# Designing a minibinder against an archaeal Nudix protein

The target is an archaeal Nudix hydrolase domain-containing protein.

Target sequence: MTTQQIGVKAIIQQDNKILLMKRSSKYEHLEDAWDVPGGRINFGEEPLEGLKREIQEETGLELNQVNKILDTSTVFKDNTKHIVRITYFCSVKQGTAKISNEHTNLTWIPITQLNQLNFKDFLLKKTIKNIIQISNYK

Starting binder: HSEEEFEEVKKKIEEEFDKIKETIDDLNELFSISMRVALEIFQKELGEPDDEDYDVLMMFVSKLVEAYEEEKDNQ

Structure prediction before any mutation:
């Protein structure tokens, strides 16, 4: 049985830094890969409601505003699970991201250093390249 | 499953990627389709992927698409 779901991701900018998250892998050959806050929305949940909830749940921060939708794409979780991913560019209210648990880290990374990082998937890497280009253009 | 079995799956994934890469112009679409192919091959050979298997496949396919993108940029 095939399913279609919506996932939301947050590119959170503050003070020319982007909030990234990373989970340490047990496997030595698996390089640590950076991701951004996000998750699937619930049935009946508006995308922005889901975005706000996922940001709060994963970072403890409160969404301030969405500046724009950076991109949309398709991700397959398996042959039967099609996820439409919406990536938002947004800001948060003043606050401290919650302390990471044993397996998850939250880190503010300067935009100028993003090109040095390994990201979880190709789609996120392309989104990050676009953000770097926007920053350099200004 | 063992590292040897996982490396054999990666080899099969790369073979299929090489067959389709020039037929899809949009790199994001190429990534998405390649992930679907990779997951199908993994499931047939090794069974349902767990979350770490999924992450390994995603990073591997991402590197294939990145290498192809770089190859095209040098042409």
């Amino acid at each position: 049985m095939t399913t279609q779901q919506i996932g939301v991701k947050a590119i959170i900018q503050q003070d020319n830094k982007i909030l990234l998250m990373k989970r340490s892998s047990k496997y030595e050959h698996l390089e640590d890969a950076w991701d951004v806050p996000g998750g699937r929305i619930n049935f009946g949940e508006e995308p922005l409601e889901g975005l706000k909830r996922e940001i709060q749940e994963e970072t403890g921060l409160e969404l301030n505003q969405v500046n724009k939708i950076l991109d949309t794409s398709t991700v397959f979780k398996d042959n039967t699970k099609h996820i439409v991913r919406i990536t938002y560019f947004c800001s948060v209210k003043q606050g401290t991201a919650k302390i990471s648990n044993e397996h998850t880290n939250l880190t503010w990374i300067p935009i100028t250093q993003l090109n040095q990082l390994n990201f979880k998937d190709f789609l996120l890497k392309k989104t990050i390249k676009n953000i770097i280009q926007i920053s350099n253009y200004k | 499953h063992s590292e040897e079995e996982f490396e054999e799956v990666k080899k099969k994934i790369e073979e299929e990627f090489d067959k389709i890469k020039e037929t899809i112009d949009d790199l994001n679409e190429l990534f998405s389709i390649s992930m679907r192919v990779a997951l199908e091959i993994f499931q047939k050979e090794l069974g349902e992927p767990d979350d770490e298997d999924y992450d390994v496949l995603m990073m591997f396919v991402s590197k294939l698409v990145e290498a192809y993108e770089e190859e095209k940029d040098n042409q």

All structures and binding changes here are computed predictions, not measurements.

## Design 1

Binder Q43, in helix 2, has no stable target contact, while M59, in helix 3, rests against target A33. Does Q43->K + M59->F loosen the binder's predicted hold?

Result: No, the predicted hold becomes firmer, and this becomes the baseline, the design to beat. K43 forms a salt bridge with target D78, and F59 reaches target L30, A33 and K120. Charge pairing and broader hydrophobic contact could each contribute.

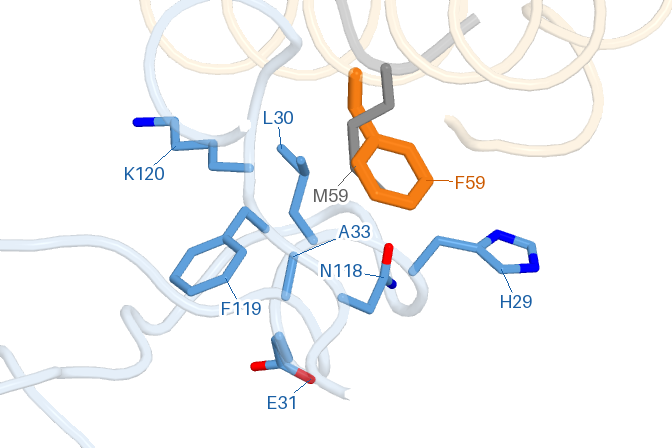
M59->F near target L30, A33 and K120, with the old side chain gray, the new one orange and target residues blue. Dashes in these pictures mark polar contacts in a single prediction; a bond that most other predictions lack is treated as absent in the text.

## Design 2

Binder E3, in helix 1, touches target Y27 and hydrogen-bonds to E28's backbone and H29. Binder E66, in helix 3, pairs with target K125. True or false: E3->R + E66->T is predicted to outperform the baseline.

Result: False, it is predicted to underperform and is dropped. R3 only grazes target Y27, and T66 still touches K125 but cannot pair with its charge. Either loss of polar bonding could be responsible.

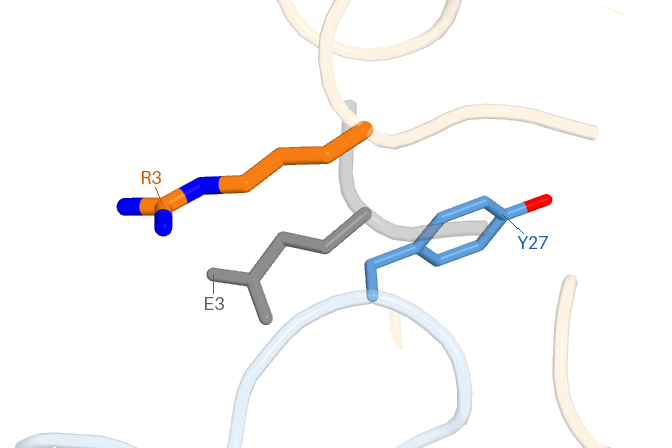
E3->R near target Y27, with the old binder overlaid on the new pose.

## Design 3

Binder F31, in helix 2, contacts target F122 and L123. In helix 3, M58 touches target D121, while S62 touches D121 and F122 and hydrogen-bonds to F122's backbone. Does F31->Y + M58->Q + S62->T leave predicted binding intact?

Result: Yes, predicted binding improves, making this the baseline. Y31 adds contact with target D121, Q58 hydrogen-bonds to D121 and touches K120, and T62 preserves serine's contacts. Added polar groups may suit this partly charged patch, though no mutation is tested alone.

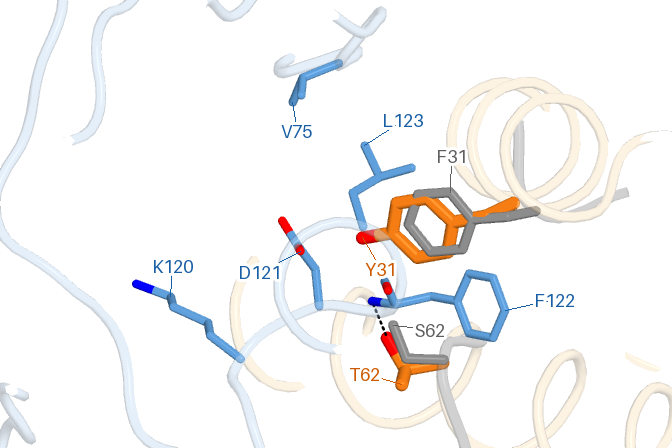
S62->T and F31->Y near target D121, F122 and L123.

## Design 4

Binder L27, in helix 2, touches target F122. In helix 3, D53 hydrogen-bonds to target Y27, and V56 meets Y27 and L30. Should L27->M + D53->K + V56->I be considered a predicted gain in binding?

Result: No, the predicted effect is about neutral, so the baseline stands. M27 keeps target F122, I56 keeps only L30, and K53 has no stable contact. The hydrophobic swaps seem tolerated and the hydrogen bond dispensable, unless their effects cancel.

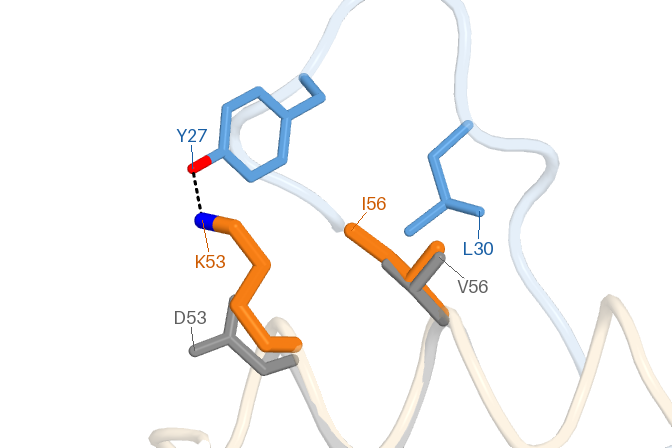
V56->I and D53->K near target Y27 and L30.

## Design 5

Binder T62 sits against target D121 and F122, hydrogen-bonding to the latter's backbone. Does T62->Q hurt predicted binding?

Result: Yes, predicted binding suffers badly, and the mutation is rejected. Q62 bonds instead to the backbones of target F119 and K120, while binder L27, N28 and Y31 lose contacts along target D121 to L123. Glutamine is probably too long for a space that accommodates serine or threonine.

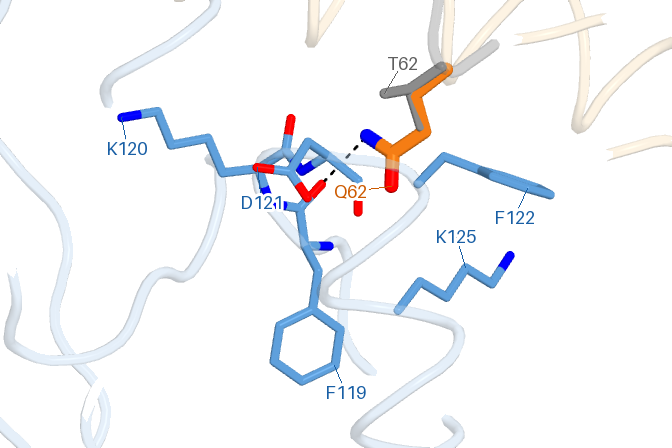
T62->Q near target F119, K120, D121 and F122.

## Design 6

Binder D55, in helix 3, forms a salt bridge with target K120. How does D55->I alter predicted recognition of the target?

Result: Predicted recognition is essentially unchanged, and D55 stays. I55 lies against target R23 and L30, so nonpolar contact may compensate for the lost charge pair.

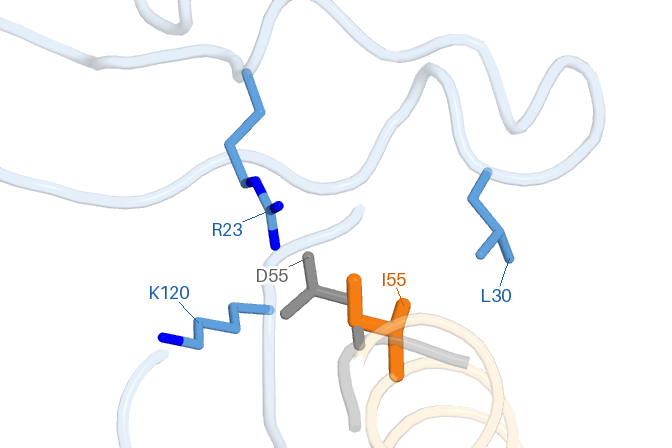
D55->I near target R23, L30 and K120.

## Design 7

Binder E40, in helix 2, touches target N79, while Q58 touches target K120 and hydrogen-bonds to D121. Does E40->D + Q58->M weaken the predicted hold?

Result: Yes, the predicted hold is greatly reduced, and both mutations are discarded. The shorter D40 loses stable contact, and M58 shifts to target V75, unable to make glutamine's hydrogen bond. Binder L27, N28 and Y31 also lose contacts. Either mutation could have unsettled the fit.

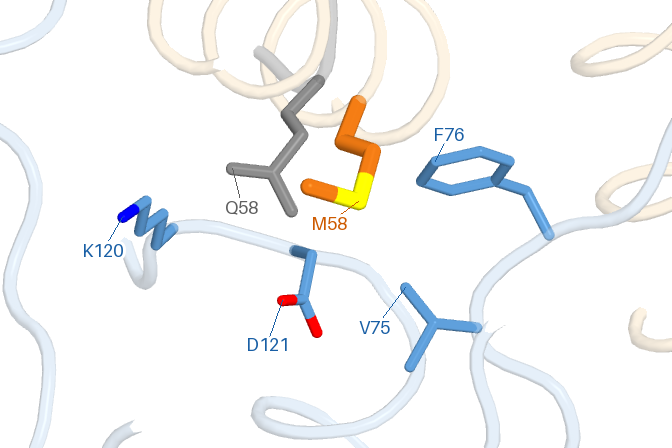
Q58->M near target V75, K120 and D121.

## Design 8

Binder H1, at the flexible N-terminus, has no lasting target contact. True or false: H1->P is predicted to bind better than the baseline.

Result: True, predicted binding improves, and P1 joins the baseline. Proline has no lasting contact either, and binder V56 loses touch with target L30. The contacts do not explain the gain.

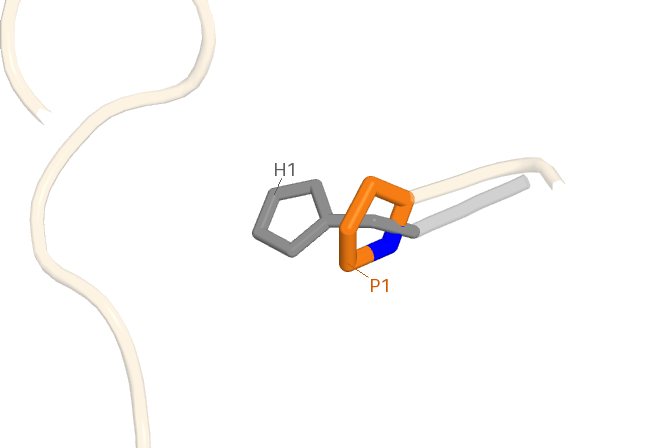
H1->P, with no target residue close enough to draw.

## Design 9

Binder E52, in helix 3, lies against target K26 and Y27, forming a salt bridge with K26. Does E52->R preserve predicted binding?

Result: No, it impairs predicted binding and is dropped. R52 has no stable target contact, probably because reversing the charge turns attraction to the lysine into repulsion.

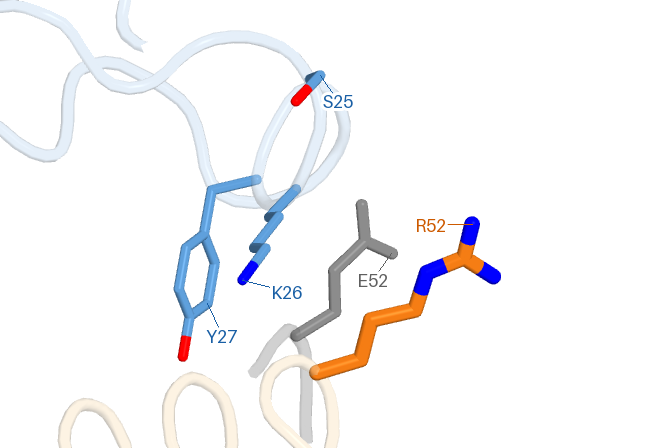
E52->R near target S25, K26 and Y27.

## Design 10

Binder E3 now lacks a stable target contact, while V65, in helix 3, touches target F122. Is E3->M + V65->A a predicted gain-of-binding variant?

Result: No, it is predicted to be about neutral, and the baseline stays. M3 makes no stable contact, and A65 still reaches target F122, suggesting that a small side chain suffices there.

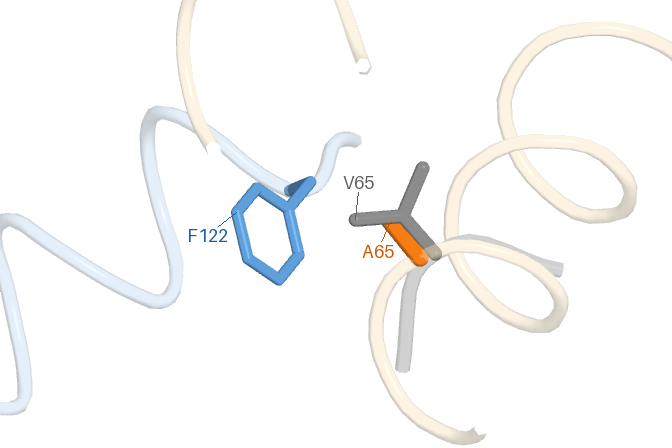
V65->A beside target F122.

## Design 11

Binder F6, in helix 1, brushes target Y27, and L39, in helix 2, rests on target F76 and D78. Does F6->I + L39->I harm predicted binding?

Result: Yes, predicted binding falls sharply, and neither is kept. I6 settles against target Y27 and I39 retains leucine's partners, but binder L27, N28 and Y31 lose contacts along target D121 to L123. The changed shapes may shift the binder, though this pair cannot show which matters.

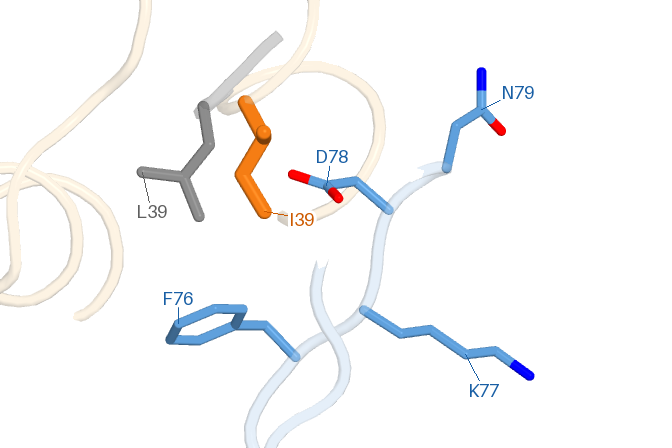
L39->I near target F76 and D78.

## Design 12

Binder E3 has no stable partner, while S32, in helix 2, nestles against target T74 and hydrogen-bonds to its backbone. How does E3->M + S32->Q change predicted recognition?

Result: Predicted recognition worsens, so the baseline stands. M3 still finds no partner. Q32 bonds to the backbones of target T74 and V75 but loses the close fit against T74. Since M3 appeared in a neutral design, Q32 is the likelier cause.

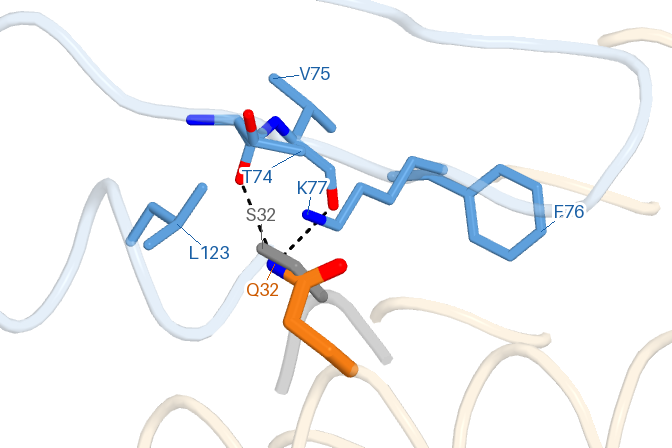
S32->Q near target T74 and V75.

## Design 13

Binder S32 hugs target T74 and bonds to its backbone. Does S32->Q alone reduce the predicted hold?

Result: Yes, the predicted hold weakens, and S32 stays. Q32 again bonds to the backbones of target T74 and V75, while binder N28 and Y31 lose target L123. Extra hydrogen bonding apparently cannot replace serine's compact fit.

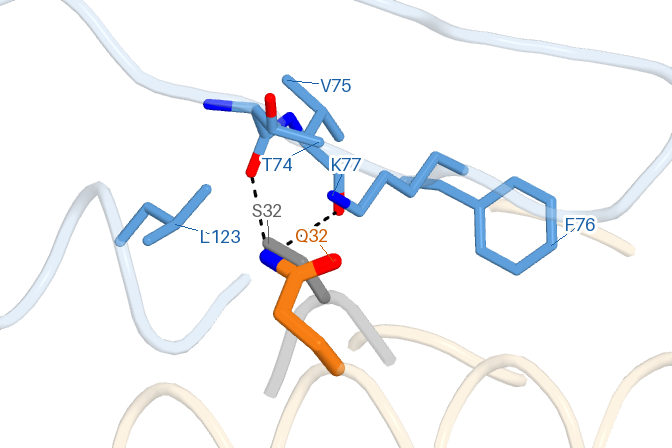
S32->Q near target T74, V75 and L123.

## Design 14

One turn from binder S32 and its target partner T74, binder R36 touches target F76 and N79 and hydrogen-bonds to N79's backbone. True or false: S32->Q + R36->I would beat the baseline in predicted binding.

Result: False, it is predicted to fall short and is dropped. Q32 keeps only the backbone bond to target T74, and I36 touches only F76. Isoleucine lacks arginine's reach and hydrogen-bond donors, but Q32 alone could explain the decline.

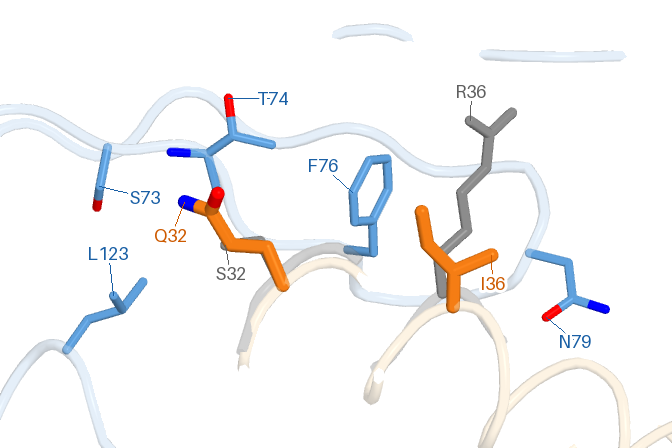
S32->Q and R36->I near target T74, F76 and N79.

## Design 15

Binder S32 contacts target T74, D51 in helix 3 grazes target K77, and V65 touches target F122. Does S32->Q + D51->E + V65->A leave predicted binding intact?

Result: No, predicted binding is impaired, and the baseline holds. The longer E51 forms salt bridges with target R40 and K77, and A65 keeps F122. Q32 bonds to target T74 without fitting against it, a cost the new charge pairs apparently fail to offset.

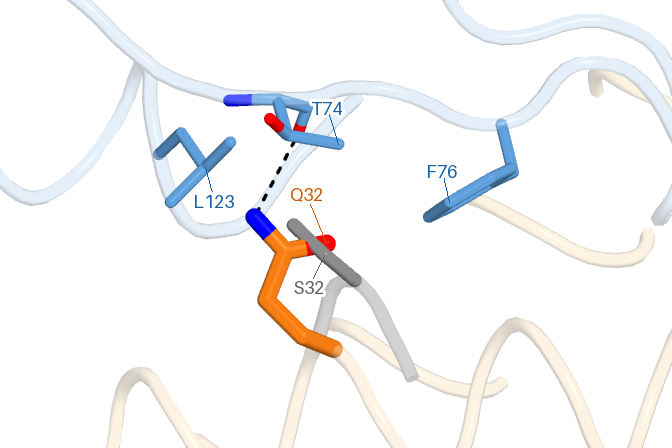
S32->Q near target T74, F76 and L123.

## Design 16

Binder L27, in helix 2, leans on target F122. Should L27->P count as a predicted gain in binding?

Result: No, it is predicted to lose binding and is rejected. P27 still touches target F122, but binder E69 loses its salt bridge to target K126. Proline's small, rigid ring may cover F122 less well or distort the helix.

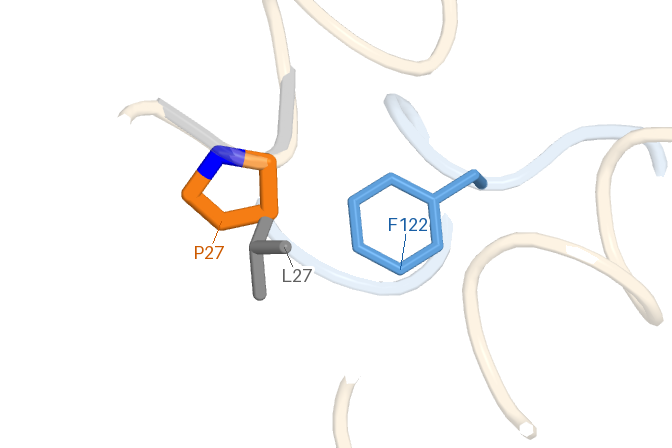
L27->P beside target F122.

## Design 17

Binder F6 makes only glancing contact with target Y27. Does F6->I alone hurt predicted binding?

Result: Yes, predicted binding drops, and F6 stays. I6 also just brushes target Y27, while target K26 trades its salt bridge with binder E52 for one with D50. These contacts offer no clear explanation, though phenylalanine may help support the binder's fold.

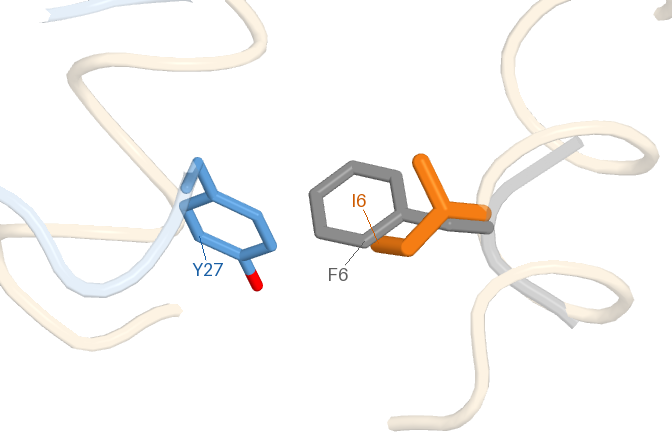
F6->I beside target Y27.

## Design 18

Binder L39 lies against target F76 and D78. How does L39->I alone alter predicted recognition?

Result: Predicted recognition becomes far worse, and L39 stays. I39 keeps both partners, but binder N28 and Y31 lose target L123, and Y31 loses D121. Isoleucine branches nearer the backbone, which may shift helix 2. This mutation could by itself account for Design 11's large drop.

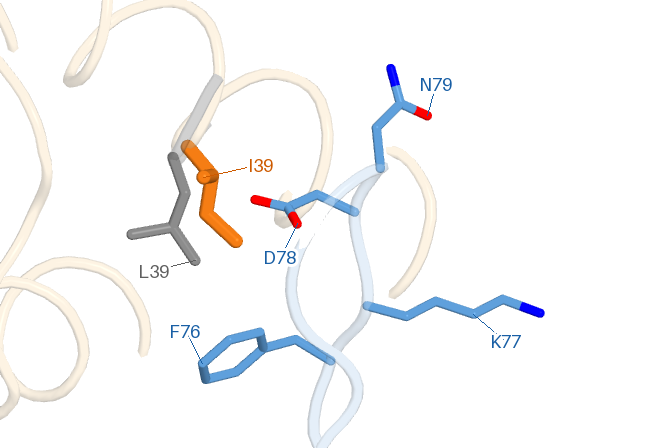
L39->I near target F76, K77 and D78.

## What the target wants

The best overall is Design 8, predicted to bind far better than the starting binder. It carries H1->P + F31->Y + Q43->K + M58->Q + M59->F + S62->T.

Final binder: PSEEEFEEVKKKIEEEFDKIKETIDDLNELYSISMRVALEIFKKELGEPDDEDYDVLQFFVTKLVEAYEEEKDNQ

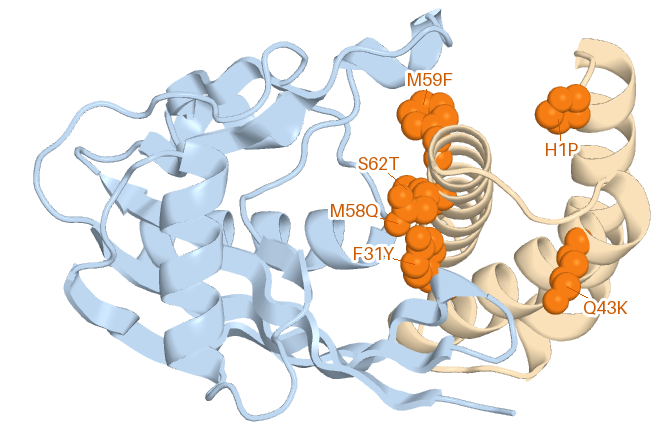
The final complex, with the target pale blue, the binder pale orange and side chains that differ from the start as orange spheres.

The predictions favor covering target D121 to L123 with binder L27, Y31, a small nonpolar residue at 65, and a compact hydroxyl side chain at 62 that bonds to F122's backbone. Along target T74 to N79, they favor small S32 and leucine specifically at 39, with binder R36 and Y54 supplying backbone hydrogen bonds.

Around these patches, binder E52 pairs with target K26, and binder E66 and E69 with target K125 and K126, while the acid at 55 appears replaceable. Binder K43, Q58 and F59 arrive only in combinations, so their individual value is uncertain, and K43's salt bridge is absent from the final model. The benefit of P1 remains unexplained.

The predictions disfavor glutamine at binder 32 or 62, isoleucine at 6 or 39, proline at 27 and arginine at 52. At the close-fitting positions, shape appears to matter more than additional polar bonds.